# Side-chain replacements in a minibinder for a site-specific integrase

The target was a site-specific integrase from Enterobacterales, possibly just one domain of it.

Target sequence: MNNPHLSMNITLVEQWLGLLVDLGRADATIKAYRRALAHYLHYCDEQSISPQAVRFEDFAGYIRPQLPGMKHPVASATLQLRISAIRLWYDFLHY

Starting binder, 63 residues: MSREERRRRARRIYERLEREVDAGRPSLSLLIDIAVAILELKDDLPDLADEFERLFDRAWRAS

Structure prediction before any mutation:
Amino acid sequence: MNNPHLSMNITLVEQWLGLLVDLGRADATIKAYRRALAHYLHYCDEQSISPQAVRFEDFAGYIRPQLPGMKHPVASATLQLRISAIRLWYDFLHY
Amino acid sequence: MSREERRRRARRIYERLEREVDAGRPSLSLLIDIAVAILELKDDLPDLADEFERLFDRAWRAS
């Protein structure tokens, strides 16, 4: 049985990305955003976080391990892309 | 921009974000702004990046 919350949020991401395609965003950008949101949504699923009700402390927990100086740091460009994609997706959801 | 100008700009940003943390107004945007500052400073001004990292942790603990 697929997780219905994860499945629903994946569908919402694809709806958002479809809009970006219609607005003329580059294919590489769409692929990058899809990968970034997939990473975030899987984290939320693993942590039993509802992305549509994410709290400040939950979001901090997603960002903190990816910052420099941590055991498994993420490249700055990668983390900046993830942050941008997540923020834009939440902007879409408020419509 | 010179190193001194970048340092002054970063200090102004730090003070603004610190006021938001201390005012108890947590938001995803606040966390994002702190994280972005860390990422922008880590290579050139690592001492300031460390200050922003401590601010991130302080904001998280306050939530």
């Amino acid at each position: 049985m697929n997780n219905p919350h994860l499945s629903m949020n994946i569908t919402l991401v694809e709806q958002w990305l479809g809009l970006l395609v219609d607005l003329g965003r580059a294919d590489a950008t769409i692929k990058a955003y899809r990968r970034a949101l997939a990473h975030y949504l899987h984290y939320c699923d693993e942590q039993s976080i509802s992305p549509q009700a994410v709290r400040f402390e939950d979001f901090a927990g997603y960002i903190r391990p990816q910052l420099p100086g941590m055991k498994h740091p993420v490249a700055s460009a990668t983390l900046q892309l993830r942050i941008s994609a997540i923020r834009l997706w939440y902007d879409f959801l408020h419509y | 921009m010179s190193r001194e100008e970048r340092r002054r700009r970063a200090r102004r940003i730090y003070e603004r974000l610190e006021r938001e943390v201390d005012a108890g107004r947590p938001s995803l945007s606040l966390l994002i702004d702190i994280a972005v500052a860390i990422l922008e400073l880590k290579d050139d001004l690592p001492d300031l990046a460390d200050e922003f990292e401590r601010l991130f942790d302080r904001a998280w603990r306050a939530s």

The site was mostly helical. It included the target's hydrophobic Phe56, Phe59, Ala60, Ile63, Leu79 and Ile83, polar Gln80, charged Arg64 and Arg87, and a loop carrying Leu67 and Pro68. The binder faced it mainly with helices 2 and 3.

None of these binders was made or assayed, so every structure and binding effect is a prediction. Each candidate was built from, and compared with, the best design so far, called the template.

## 1. E53R

E53R, in helix 3, was expected to hurt binding. The binder's Glu53 had packed against the target's Arg64 and formed a salt bridge with it. Arginine reached target Met70 but put a positive charge beside Arg64, probably turning attraction into repulsion.

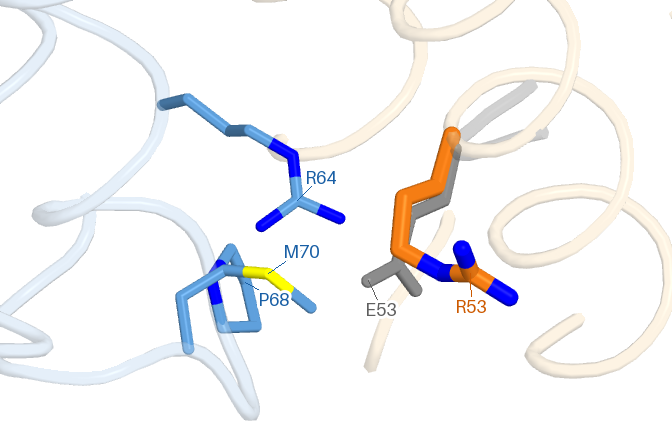
E53R near target Arg64, Pro68 and Met70, with the old side chain gray, the new one orange and target residues blue. Here and below, any dashes link polar atoms that lie close in one sampled model; the text counts only contacts that most of the models share.

## 2. K42I

With K42I in helix 2, the candidate was far inferior by the score. The binder's Lys42 had rested against target Pro68, whereas the isoleucine version could not be placed reliably. A short, branched side chain may have been a poor substitute for lysine's flexible reach.

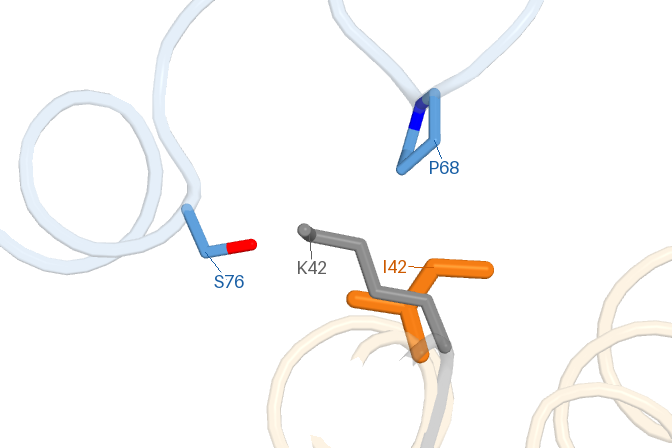
K42I beside target Pro68 and Ser76.

## 3. A59Y

A59Y was expected to hurt badly. The binder's Ala59, in helix 3, had only grazed the target's Phe56. Tyrosine left the binding mode uncertain, perhaps because its ring needed more room than was available.

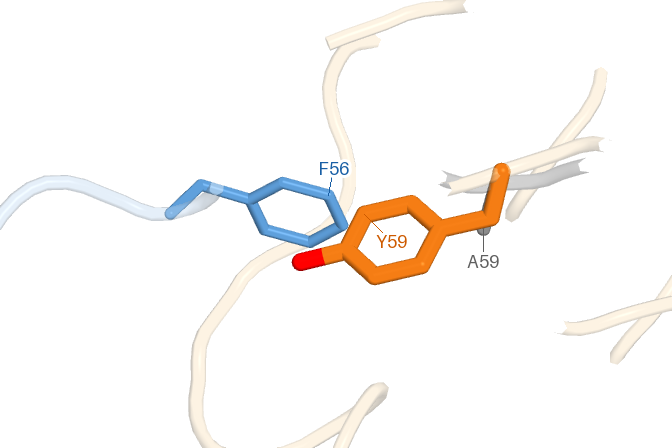
A59Y laid onto the template's pose, with target Phe56.

## 4. L28N and F56M

Together, L28N and F56M were far inferior by the score, and no convincing complex emerged. The binder's Leu28, in helix 2, had packed against target Phe59, and its Phe56, in helix 3, against target Ala60, Ile63 and Arg64. Either a polar asparagine or the missing ring could have disrupted this packing.

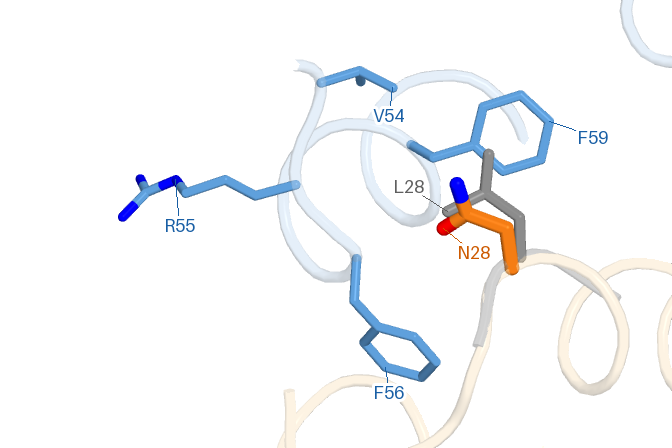
L28N laid onto the template's pose, with target Val54, Arg55, Phe56 and Phe59.

## 5. F56M

F56M alone was also expected to hurt greatly, again without a dependable binding mode. Methionine kept the binder position hydrophobic, but apparently could not replace a flat, rigid ring against target Ala60, Ile63 and Arg64. This was enough to account for the previous result, leaving the effect of L28N unknown.

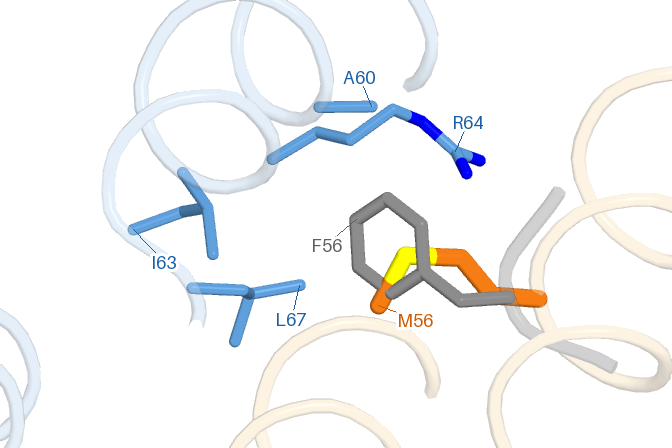
F56M among target Ala60, Ile63, Arg64 and Leu67.

## 6. V36E

V36E, in helix 2, was expected to help. The binder's Val36 had made no consistent contact with the target. The longer glutamate formed a salt bridge with target Arg87, hydrogen-bonded to Gln80 and packed against Gln80 and Ile83. Its reach and negative charge seemed to suit this partly polar patch, and the candidate became the template.

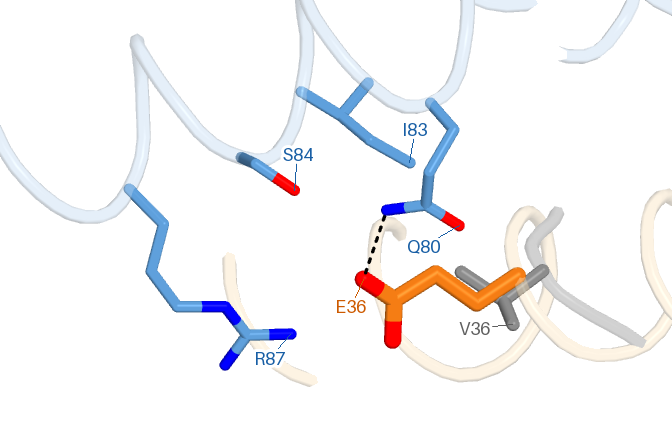
V36E facing target Gln80, Ile83, Ser84 and Arg87.

## 7. D57W and W60V

Pairing D57W with W60V in helix 3 proved far inferior by the score. Tryptophan at binder position 57 lay against target Arg64 but gave up aspartate's salt bridge. The binder's Trp60 had covered target Glu57, Ala60, Gly61 and Arg64 and hydrogen-bonded to the Glu57 backbone; valine reached only Ala60. Either loss could have outweighed a new hydrogen bond from binder Ser29 to target Arg87.

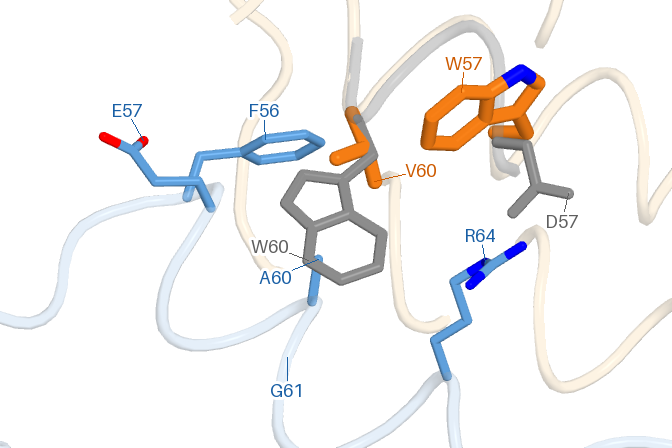
D57W and W60V with target Phe56, Glu57, Ala60, Gly61 and Arg64.

## 8. S27D and F56D

S27D plus F56D was expected to hurt severely, and the complex was poorly defined. The binder's loop residue Ser27 had merely brushed target Phe56. The binder's own Phe56 had by now been contacting target Leu67 as well as Ala60, Ile63 and Arg64. Putting a charge on that largely hydrophobic surface was a plausible cause, although the replacements were not separated.

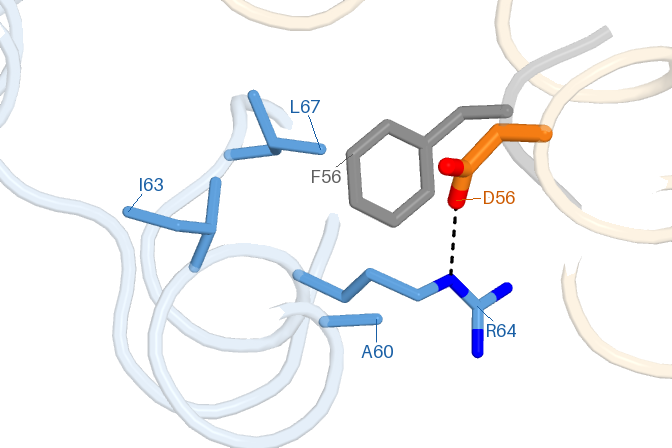
F56D among target Ala60, Ile63, Arg64 and Leu67.

## 9. A35L

By the score, A35L in helix 2 was far inferior. The binder's Ala35 had lightly touched target Ile63, Leu67 and Ile83. With leucine there was no trustworthy placement, suggesting that this hydrophobic spot had little spare room.

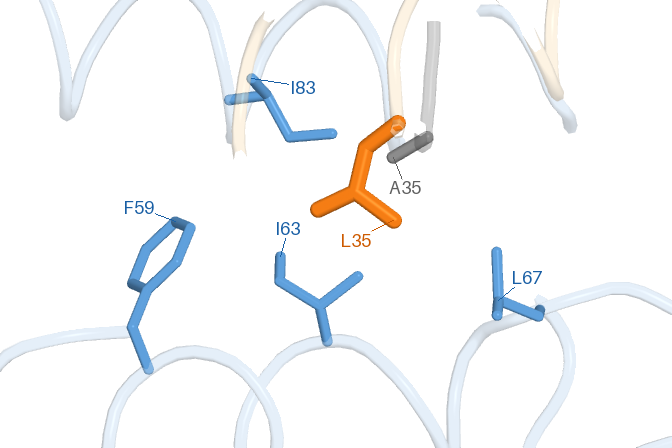
A35L near target Phe59, Ile63, Leu67 and Ile83.

## 10. F56M

On the template containing Glu36, F56M was again expected to hurt greatly. Methionine kept contact with target Arg64 and Leu67 but lost Ala60 and Ile63. Binder Glu36 also let go of target Gln80, and binder Ile38 of target Pro68, suggesting that the ring had helped seat helix 2 as well.

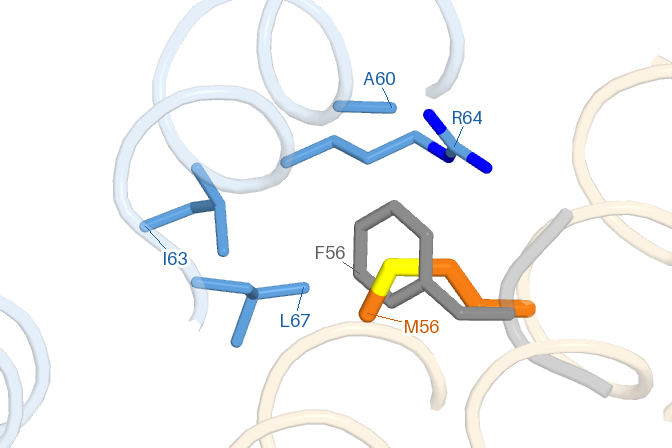
F56M in the Glu36 template, with target Ala60, Ile63, Arg64 and Leu67.

## 11. I32L and E36Y

The helix 2 combination of I32L and E36Y was inferior by the score. Binder Leu32 kept isoleucine's contacts with target Phe59, Ile83 and Arg87. Binder Tyr36 only packed against target Gln80, losing the hydrogen bond, the Ile83 contact and the Arg87 salt bridge. Binder Ser29 gained a hydrogen bond to Arg87. The contacts pointed toward the missing glutamate, but neither replacement was tried alone.

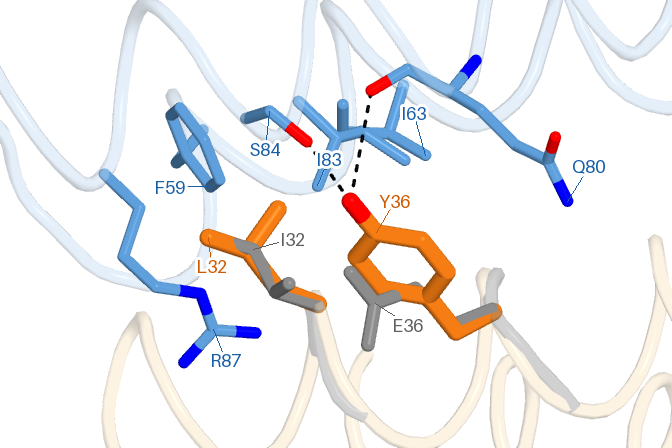
I32L and E36Y with target Phe59, Ile63, Gln80, Ile83, Ser84 and Arg87.

## 12. D57L

D57L was expected to hurt a great deal. Leucine touched target Arg64 but could not form the salt bridge that binder Asp57 had made. Binder Glu36 and Ala59 lost packing against target Gln80 and Phe56, respectively, while the Ser29 hydrogen bond to target Arg87 reappeared. As with tryptophan here, hydrophobic contact seemed a poor trade for charge pairing.

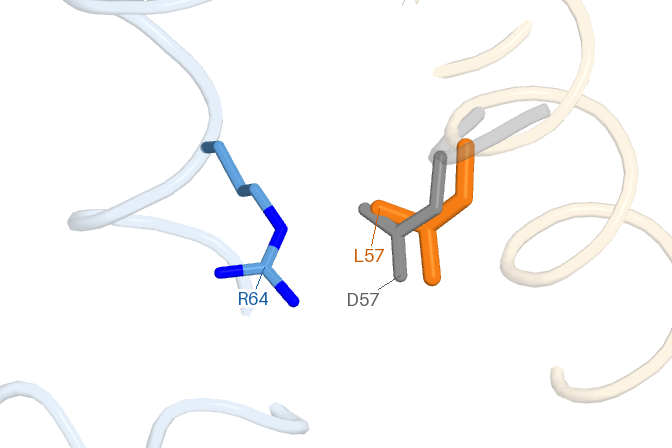
D57L beside target Arg64.

## 13. F56L

F56L came out far inferior by the score. Where the binder's phenylalanine had packed against target Ala60, Ile63, Arg64 and Leu67, leucine only skimmed target Phe56, Arg64 and Leu67. Helix 2 lost the same contacts as with methionine, so size and shape appeared to matter beyond hydrophobicity.

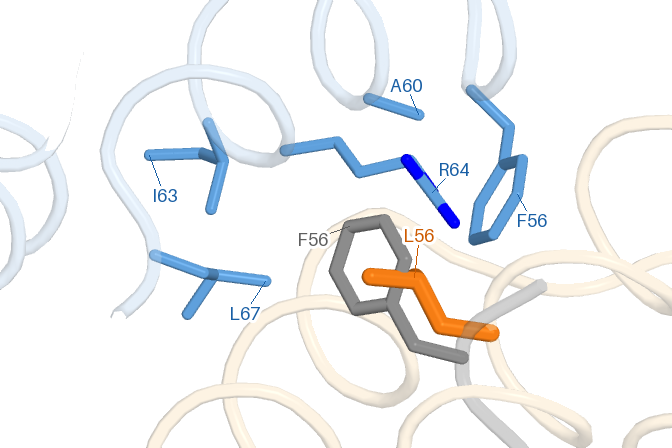
F56L with target Phe56, Ala60, Ile63, Arg64 and Leu67.

## 14. I38Y

I38Y, in helix 2, was expected to hurt heavily. The binder's Ile38 had nestled against target Leu67 and Pro68. Tyrosine gave no credible bound arrangement, possibly because its ring crowded that loop.

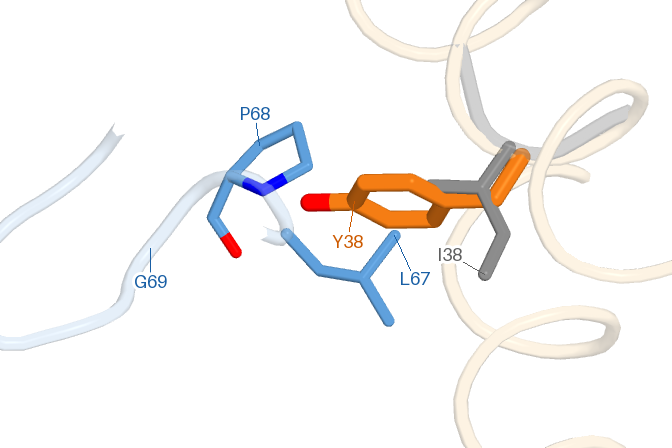
I38Y laid onto the template's pose, with target Leu67, Pro68 and Gly69.

## 15. I32M

I32M was superior by the score and became the template. Binder Met32 touched the same target residues as isoleucine: Phe59, Ile83 and Arg87. The contacts therefore did not explain the gain, though a flexible, unbranched chain may have fitted more snugly.

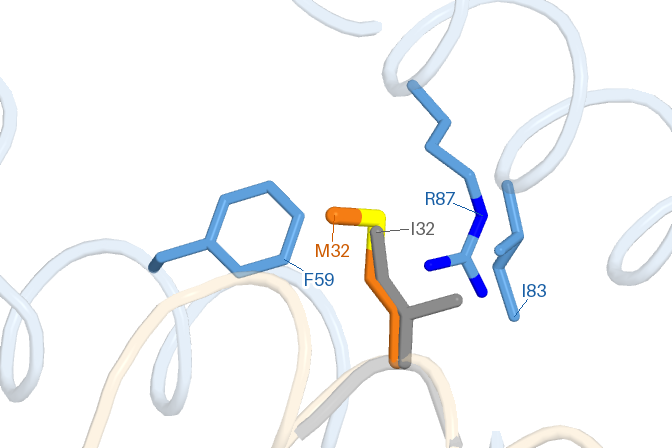
I32M against target Phe59, Ile83 and Arg87.

## 16. P26Y and E53F

P26Y together with E53F was expected to help, and both were kept. In the binder's loop, Tyr26 packed against target Phe56 as proline had, and binder Leu30 joined that contact. Binder Glu53 had no longer been pairing with target Arg64 in this template and only grazed Pro68. Phenylalanine packed against Arg64 and Leu67, adding coverage without the positive charge of E53R. Neither replacement could be credited alone.

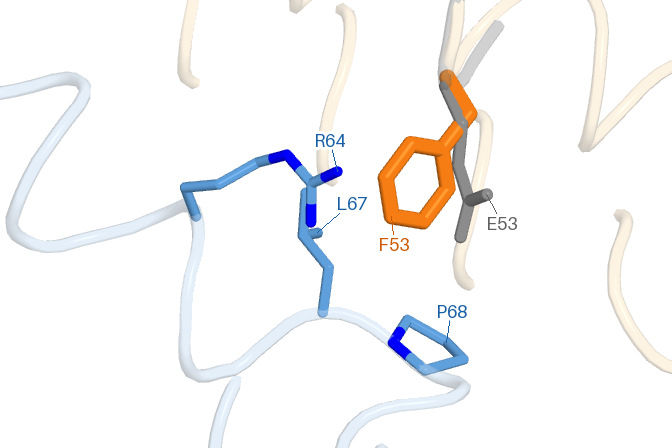
E53F near target Arg64, Leu67 and Pro68.

## The final design

The best design carried P26Y, I32M, V36E and E53F. It was far superior to the start by the score, with a confidently predicted interface.

Final sequence: MSREERRRRARRIYERLEREVDAGRYSLSLLMDIAEAILELKDDLPDLADEFFRLFDRAWRAS

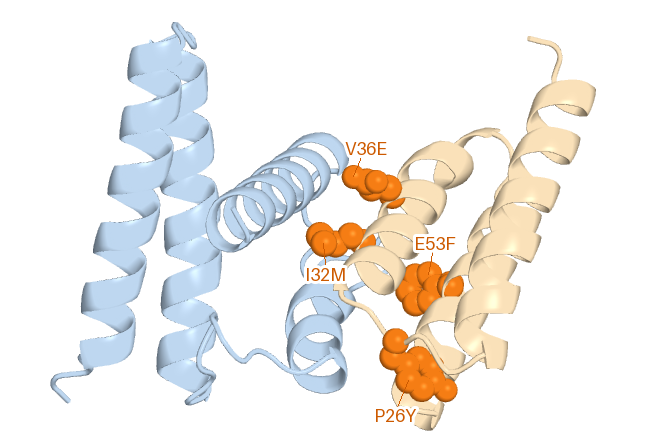
The final complex, with the target pale blue, the binder pale orange and side chains differing from the start as orange spheres.

## What the target wanted

The predictions favored a hydrophobic center with acidic partners for the target's arginines. On binder helix 3, that meant a phenylalanine at 56 over target Ala60 and Ile63, and Asp57 paired with target Arg64. Binder Trp60 added broad packing and a backbone hydrogen bond, though it was never replaced alone.

On helix 2, the predictions favored methionine at 32 and glutamate at 36. In the final model, binder Glu36 and Asp33 both paired with target Arg87, while the Gln80 hydrogen bond was absent. Binder Leu28, Leu31 and Met32 covered target Phe59, and binder Ile38, Leu39 and Lys42 met target Pro68. Aromatics at binder positions 26 and 53 were favored as a pair.

The predictions argued against enlarging binder Ala35, Ile38 or Ala59, shortening Lys42 to isoleucine, or placing a positive charge beside target Arg64. They also disfavored trading the binder's Phe56 ring or Asp57 charge for an aliphatic side chain.